The binder, an antibody Fv, covers a loop and neighbouring helices on a TipAS antibiotic-recognition domain-containing protein from Staphylococcus pseudintermedius. All structures and binding effects here are computed, and only experiments could confirm them.

Target sequence: MLFLLLKTIEEQALPIAHPTAEQAFLAHQNWLKHMVPNYSTDYHQQLADLYIQDSRFSAYYKQYAGEQAPYILNKLIKHYT

Starting design: VH: QVQLQESGPGLVKPSETLSLTCTVSGFSITSGSWHWVRQAPGKGLEWLGVIDSSGRTLYNTPFTSRLTISVDTSKNQFSLKLSSVTAADTAVYYCARTSYSPFYHWGQGTLVTVSS VL: EIVLTQSPDFQSVTPKEKVTITCRASQSVDDDLHWYQQKPDQSPKLLIKHASTLVSGIPSRFSGSGSGTDFTLTINSLEAEDAATYYCQQYLVYPLTFGQGTKLEIK

In silico complex, binder last:
């Protein structure tokens, strides 16, 4: 779900304000809300930085959603939070 | 290695349809998004619209009633038709591709003159 | 629709000088602001992507900065080959829009 949306954004070069990109953000946000006890937009923004600063986190998204996926995800989070 | 090349008539009569094709080599047209941009003589760049490989389009507001962009994946080409042209449509027409980098790949541009 | 306004429209500059071109967006474009160089009778050429990322093969005298609504393209030591028109462009949202252009000429 999230990985397919990120892959589509990269493959079709969709702008960050595109509805598909908003869907990817909401999917990631909903996943975090289920995974952490006290979700906040500040926490989400910190995680966005981690995806491009930590090679283990970026490699995970690259493997499943495409080479640009961690950067796309970072931009989505920064835009929608 | 990647090349985009516009082709079509350089002269079009007023009220007729301007028709251009962009031939893509070095990339599959199934990747990225495919755009038409034009530039009137001595003026700036104007974005006309986009098509993705599935045939979904979006056109800039002034052109919604006159512009059709289409894709032929078997020929690795995409095309522009602009109906009911006037002298204001005289411009250099560019095709361009976007991926993660914005318009990194551009065609060479083709001048289309609208004149009687 | 996001309007991009460049300043100045035109600038005549001496070689080796620092040149600064600005682009102001009518609403935030995050960092989805990109800069192109266009020489006469040529296609635009991407210089800077995502506000500040220099494209491979572009000379290091070019740099970009800014985020949100205010962006700057800088040429630290102008060379004669840099005489061209420069455009900013946003890719945050459709319709894609360009600035009106800034023409640089050599004195």
């Amino acid at each position: 779900m999230l990985f397919l949306l990120l892959k589509t954004i990269e493959e079709q070069a969709l702008p960050i304000a595109h509805p598909t990109a908003e869907q990817a953000f909401l999917a990631h946000q909903n996943w975090l809300k289920h995974m952490v006890p006290n979700y906040s937009t500040d926490y989400h923004q910190q995680l966005a930085d981690l995806y491009i600063q930590d090679s283990r986190f970026s490699a995970y998204y690259k493997q499943y959603a495409g080479e640009q996926a961690p950067y796309i995800l970072n931009k989505l989070i920064k835009h929608y939070t | 290695q990647v090349q985009l090349q516009e082709s079509g008539p350089g002269l079009v009569k007023p009220s007729e349809t301007l028709s251009l094709t962009c031939t893509v080599s070095g990339f599959s047209i199934t990747s990225g998004s495919w755009h038409w941009v034009r530039q009137a003589p001595g003026k700036g760049l104007e974005w006309l619209g986009v098509i993705d490989s599935s045939g979904r389009t979006l056109y800039n507001t002034p052109f919604t009633s006159r512009l059709t962009i289409s894709v032929d994946t078997s020929k690795n080409q995409f095309s522009l038709k602009l109906s009911s042209v006037t002298a204001a449509d005289t411009a250099v027409y560019y095709c361009a591709r976007t991926s993660y980098s914005p318009f990194y790949h551009w065609g060479q541009g083709t001048l289309v003159t609208v004149s009687s | 629709e996001i309007v991009l306004t460049q300043s100045p429209d035109f600038q005549s500059v001496t070689p080796k000088e620092k040149v600064t071109i600005t682009c102001r967006a009518s609403q935030s474009v995050d960092d989805d602001l990109h800069w192109y160089q266009q020489k006469p009778d040529q296609s635009p050429k991407l210089l800077i992507k995502h506000a500040s990322t220099l494209v491979s093969g572009i000379p290091s005298r070019f740099s970009g900065s800014g985020s949100g609504t205010d962006f700057t393209l800088t040429i630290n030591s102008l060379e004669a080959e840099d005489a061209a028109t420069y455009y900013c462009q946003q890719y945050l949202v459709y319709p894609l829009t360009f600035g009106q252009g800034t023409k640089l000429e050599i004195k």

Binder residues carry HC (heavy chain) or LC (light chain), numbered sequentially along each chain; all others are the target's. Initially, LC Tyr91 to LC Tyr94 lie along the target loop from Ala13 to His18, while LC Asp30 and LC Asp31 meet His79 and Lys75. The heavy chain contacts Glu11 to Ala13, Gln68 and Tyr71. Each mutant is compared with the parent, the best design so far.

## Mutant 1

HC S99K with LC D31P/Y91V is predicted to be severely damaging. In the parent, HC Ser99 grazes Ala13, LC Asp31 forms a salt bridge with Lys75, and LC Tyr91 hydrogen-bonds to the Ala13 backbone while resting on Pro15. Proline lacks the charge and valine the hydroxyl, so either loss could matter, but the mutant has no reliable pose to inspect.

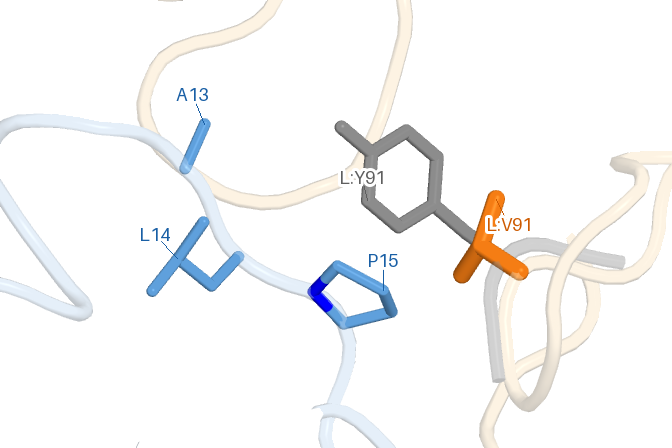
LC Y91V overlaid on the parent's pose near target Ala13 and Pro15, with the old side chain gray, the new one orange and target residues blue. The close-ups each come from a single predicted structure, whose polar contacts are dashed; the discussion ignores those that don't recur across predictions.

## Mutant 2

HC D52G/Y100D with LC Y91N scores far below the parent. The substitutions replace the side chains that meet Gln12 (HC Asp52), Gln68 and Tyr71 (HC Tyr100), and Pro15 (LC Tyr91). No dependable complex emerges, perhaps because two aromatic rings give way to small polar groups.

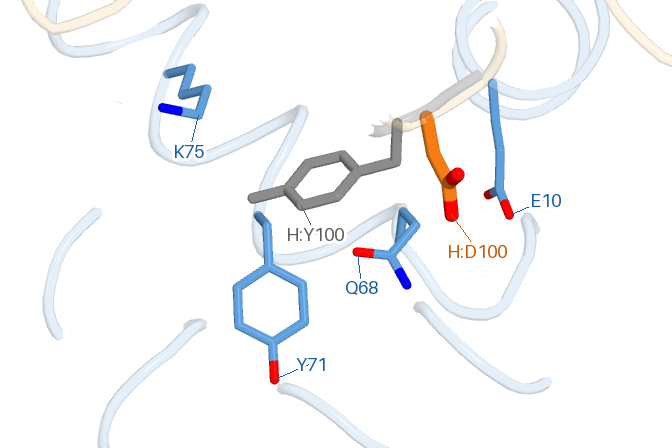
HC Y100D overlaid on the parent's pose near target Glu10, Gln68, Tyr71 and Lys75.

## Mutant 3

HC Y100K alone is expected to hurt greatly. The parent's CDR-H3 tyrosine lies against Gln68 and Tyr71, whereas the lysine mutant cannot be placed with confidence. A slender, flexible chain may be a poor replacement for a flat packing surface.

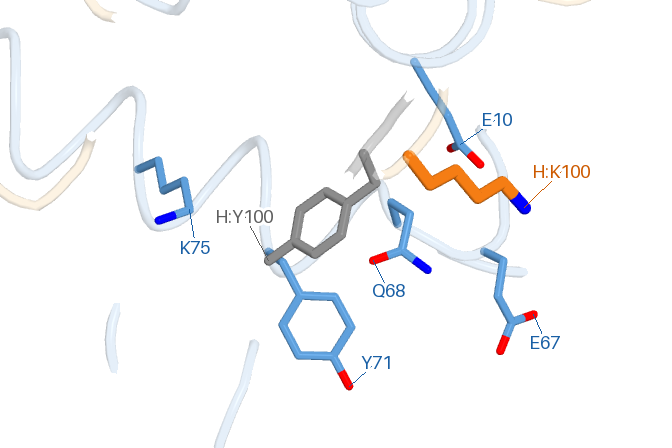
HC Y100K overlaid on the parent's pose near target Glu10, Gln68 and Tyr71.

## Mutant 4

HC S33A is predicted to be advantageous and is carried forward. Both serine and alanine at this CDR-H1 position only brush Gln12 and Ala13, so the contacts do not explain the gain. The site may simply suit a small side chain with no hydroxyl to desolvate.

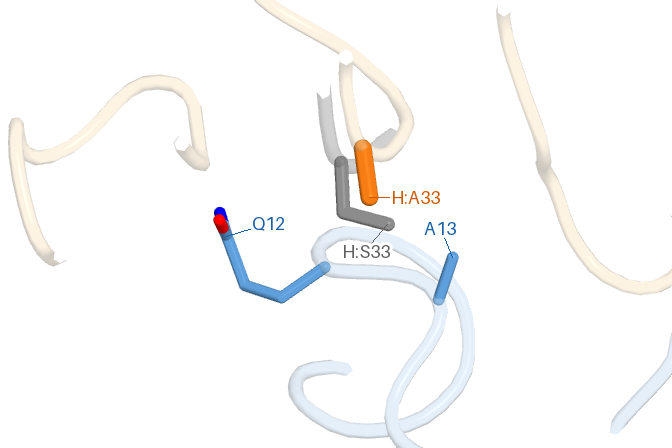
HC S33A beside target Gln12 and Ala13.

## Mutant 5

HC Y100W with LC D30A/Y94F is a much poorer predicted binder. HC Tyr100 touches Gln68, Ile72 and Lys75 in this parent; tryptophan keeps these, adds Ile9, Ala13 and Ile16, and hydrogen-bonds to the Leu14 backbone. LC Phe94 stays on Pro15, while HC Arg56 gains packing against Gln12 and LC Tyr91 against Ala13.

However, LC Ala30 gives up the hydrogen bond and packing with His79, and HC Gly32 loses its backbone hydrogen bond with Glu11. These losses, or that of the LC Tyr94 hydroxyl, may outweigh the added packing.

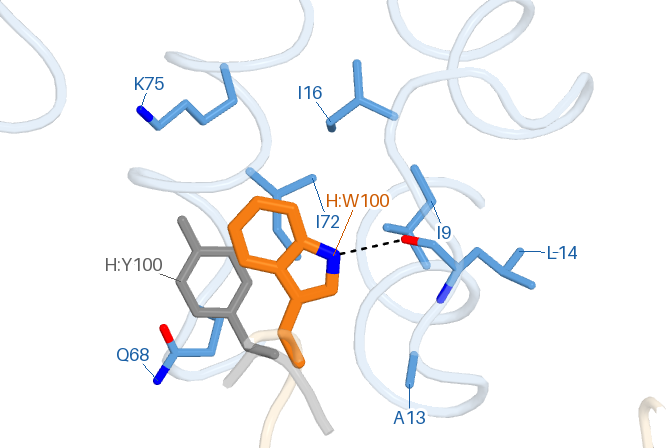
HC Y100W among target Ile9, Leu14, Ile16, Gln68, Ile72 and Lys75.

## Mutant 6

Combining HC Y100F with LC L92F/V93G is expected to hurt badly. In the parent, LC Leu92 makes backbone hydrogen bonds with Ile16 and Ala17 and leans on Ile16 and His79, while LC Val93 covers Ala17. The mutant has no trustworthy pose. Glycine may loosen this part of CDR-L3, although neither phenylalanine can be ruled out.

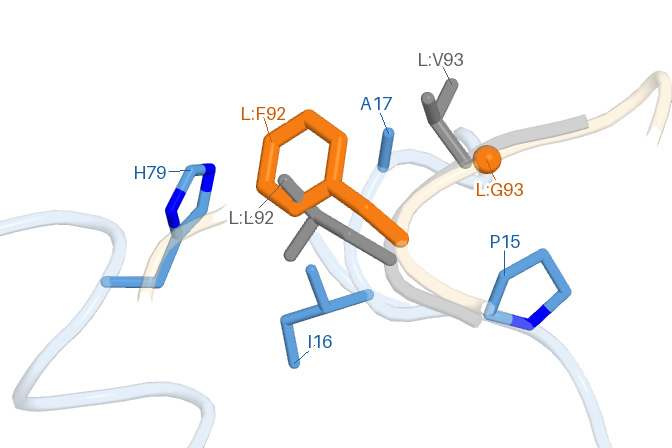
LC L92F/V93G near target Ile16, Ala17 and His79.

## Mutant 7

On its own, LC L92N scores far below the parent. Asparagine could in principle make the same backbone hydrogen bonds, yet no convincing complex forms. Leucine's nonpolar contact with Ile16 and His79 probably helps hold that backbone in place.

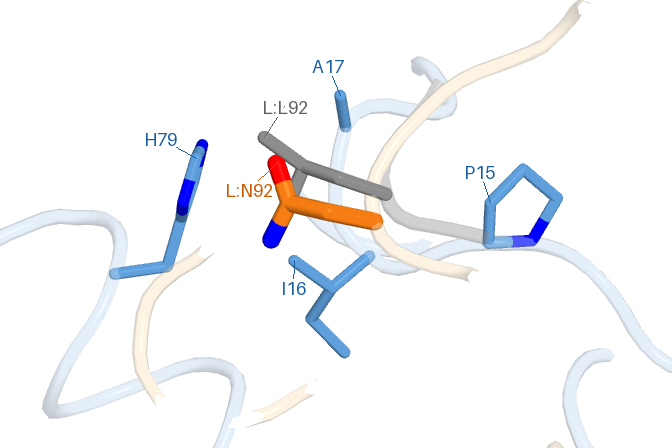
LC L92N near target Ile16, Ala17 and His79.

## Mutant 8

HC S101M gives a poorer predicted binder. The CDR-H3 serine has no stable target contact, whereas methionine reaches Ile16, and LC Asp32 gains a salt bridge with Lys75. Meanwhile LC Leu92 loses its packing on Ile16, suggesting that in this parent methionine displaces a more useful contact.

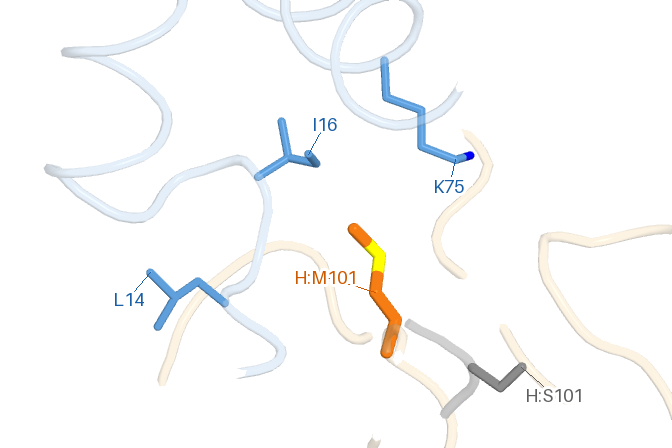
HC S101M near target Leu14, Ile16 and Lys75, with the parent overlaid on the mutant's pose.

## Mutant 9

HC D52Q/S99Y/F103Y scores above the parent and replaces it. Where serine only grazed Ala13, HC Tyr99 hydrogen-bonds to Glu10 and lies against Glu10 and Glu11. HC Gln52 trades packing on Gln12 for light contact with Gln12 and Leu14, and HC position 103 has no lasting contact with either ring. The reach and hydroxyl of HC Tyr99 offer a plausible explanation, but its contribution is not isolated.

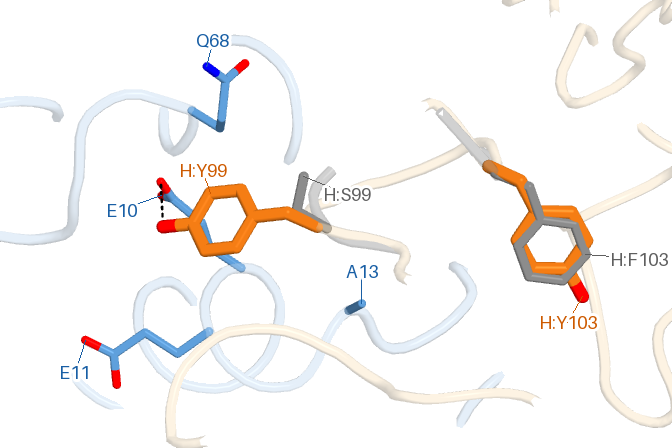
HC S99Y/F103Y with target Glu10, Glu11, Ala13 and Gln68.

## Mutant 10

HC S54L with LC D30Y/H50Q is predicted to be highly damaging. HC Leu54 makes fuller contact with Gln12 than serine did, and LC Gln50 hydrogen-bonds to Lys75 where histidine packed against it. LC Tyr30 still touches His79 but lacks aspartate's hydrogen bond, and LC Leu92 stops packing on Ile16. A bulky ring beside His79 may disturb this patch.

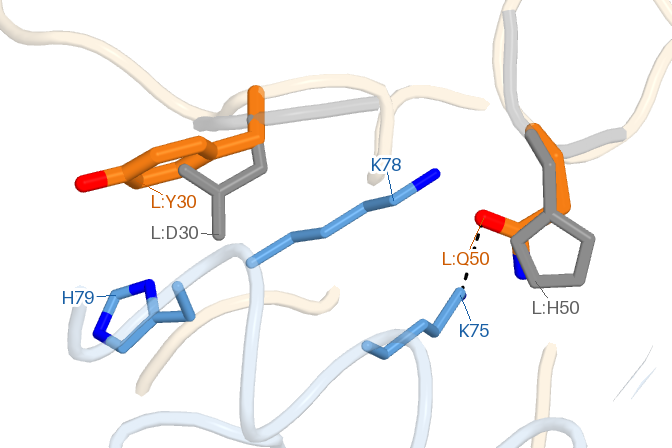
LC D30Y/H50Q near target Lys75, Lys78 and His79.

## Mutant 11

With HC A33Q/S54N and LC L92Y, the design scores far below the parent. HC Ala33 and HC Ser54 both skim Gln12 in the parent, and LC Leu92 fits against Ile16 and His79. All three replacements are larger, so crowding is possible, but without a reliable pose the cause stays open.

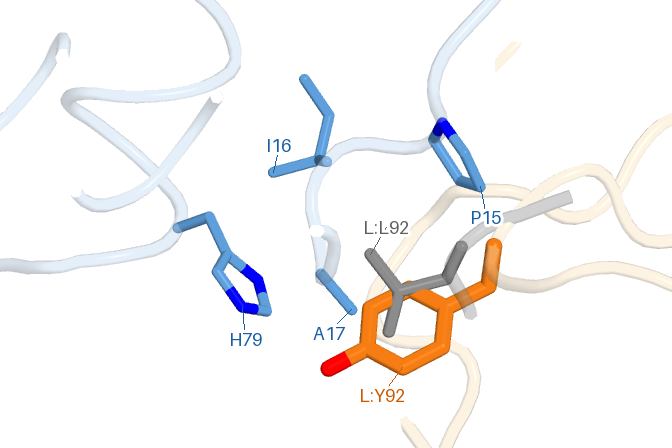
LC L92Y near target Ile16, Ala17 and His79.

## Mutant 12

LC Y91L is a far poorer predicted binder. Leucine is hydrophobic, but offers neither tyrosine's hydrogen bond to the Ala13 backbone nor an aromatic face for Pro15. The binding pose becomes uncertain, suggesting that hydrophobicity alone is insufficient here.

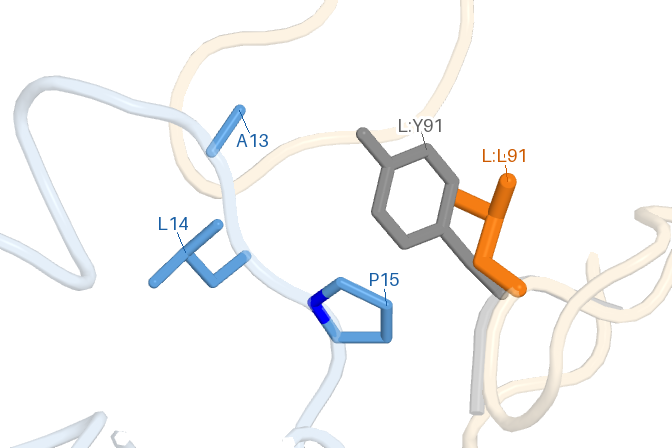
LC Y91L overlaid on the parent's pose beside target Ala13, Leu14 and Pro15.

## Mutant 13

HC G55R/Y100R/S101M is expected to help and becomes the parent. HC Tyr100 had rested on Gln68 and Ile72; arginine keeps Gln68 and engages Glu10 through packing, a salt bridge and a backbone-to-backbone hydrogen bond. HC Met101 settles on Gln68, and LC Asp32 gains a salt bridge with Lys75. HC Arg55, like the glycine, makes no stable contact. Packing is lost between HC Tyr99 and Glu10, and between LC His50 and Lys75.

HC Y100K and HC S101M each scored below earlier parents, so context probably matters. Arginine's flat guanidinium may serve where lysine's charge does not, and methionine now leaves Ile16 to LC Leu92. No single substitution can be credited.

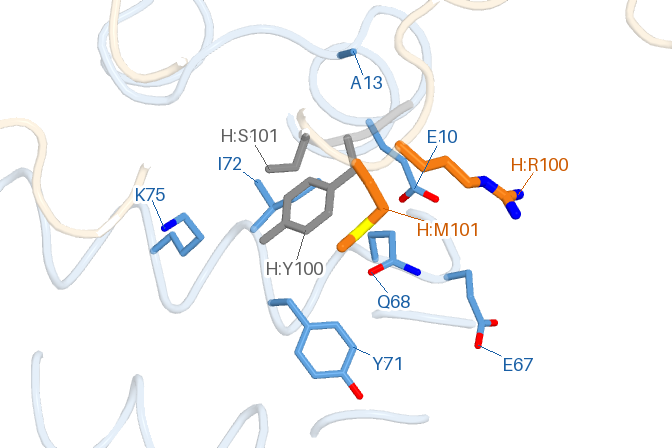
HC Y100R/S101M among target Glu10, Gln68, Ile72 and Lys75.

## Mutant 14

HC S54E with LC D30S/L92F scores below the parent. LC Phe92 preserves leucine's backbone hydrogen bonds and its packing on Ile16, Ala17 and His79. LC Ser30 loses hold of His79, and HC Glu54 loses serine's slight contact with Gln12. The missing His79 hydrogen bond is a plausible cause, though it is not tested separately.

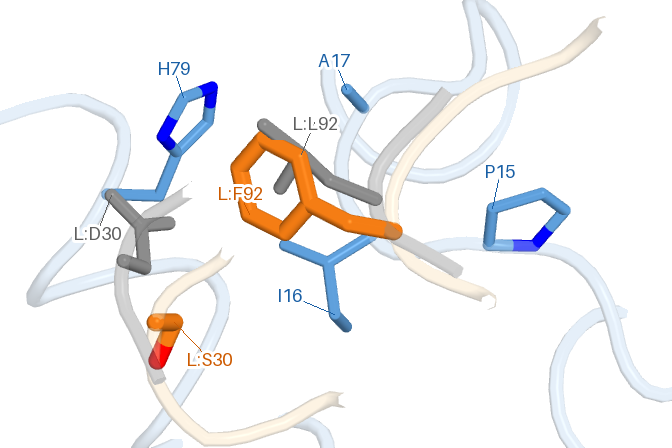
LC D30S/L92F near target Ile16, Ala17 and His79.

## Mutant 15

LC Y91K is predicted to be very damaging. Tyrosine's contacts with Ala13 and Pro15 give way to an unresolved pose. Lysine can donate hydrogen bonds, but it has no ring and would probably bring a charge against a largely nonpolar stretch of loop.

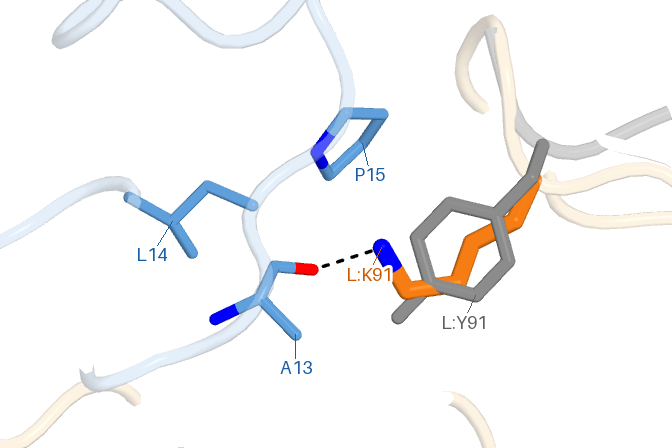
LC Y91K beside target Ala13, Leu14 and Pro15.

## Mutant 16

LC Y94F is expected to hurt substantially. Phenylalanine lies on Pro15 and His18 just as tyrosine does, so local contacts do not explain the drop. Elsewhere, HC Met101 leaves Gln68 and LC Asp32 loses its salt bridge with Lys75, hinting that removing the hydroxyl shifts how the Fv sits.

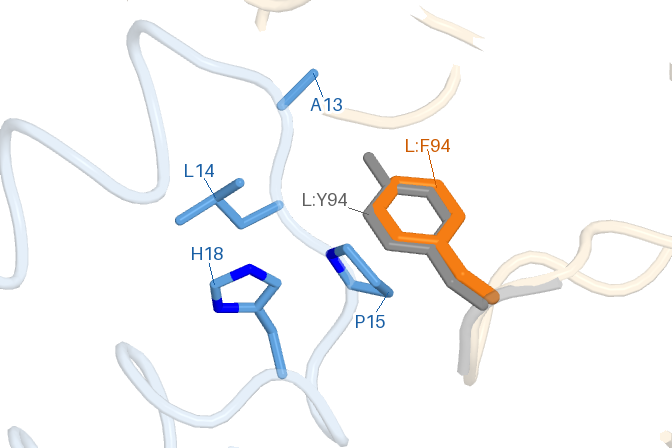
LC Y94F beside target Pro15 and His18.

## The resulting design

Mutant 13 is the best overall and a far better predicted binder than the start, with a confidently modelled interface. It carries HC S33A/D52Q/G55R/S99Y/Y100R/S101M/F103Y and an unchanged light chain.

Final design: VH: QVQLQESGPGLVKPSETLSLTCTVSGFSITSGAWHWVRQAPGKGLEWLGVIQSSRRTLYNTPFTSRLTISVDTSKNQFSLKLSSVTAADTAVYYCARTYRMPYYHWGQGTLVTVSS VL: EIVLTQSPDFQSVTPKEKVTITCRASQSVDDDLHWYQQKPDQSPKLLIKHASTLVSGIPSRFSGSGSGTDFTLTINSLEAEDAATYYCQQYLVYPLTFGQGTKLEIK

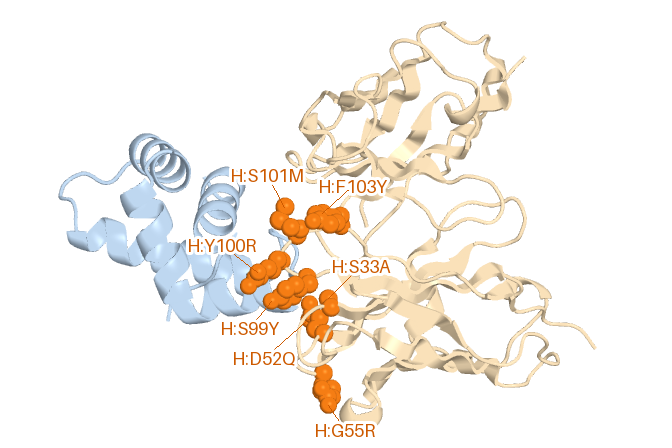
The whole final complex, with the target pale blue, the binder pale orange and side chains that differ from the start as orange spheres.

## What this target wants

Along the target loop, the predictions favor LC Tyr91 for the Ala13 backbone and Pro15, nonpolar LC Leu92 with its backbone paired to Ile16 and Ala17, and LC Tyr94, hydroxyl included, on Pro15 and His18. LC Val93 covers Ala17. Acidic side chains appear to suit the neighbouring helix, with LC Asp30 at His79 and both LC Asp31 and LC Asp32 at Lys75.

On the heavy chain, they favor a small HC Ala33 beside the backbone hydrogen bond from HC Gly32 to Glu11. In CDR-H3 they favor a combination: aromatic HC Tyr99 on Glu11, basic HC Arg100 at Glu10, and flexible HC Met101 on Gln68.

They disfavor leucine or lysine at LC 91, asparagine at LC 92 and phenylalanine at LC 94, as well as HC Y100K or HC S101M alone in the parents tested. Added contacts bring no predicted benefit when the hydrogen bond to His79 or the packing of LC Leu92 on Ile16 is lost along the way.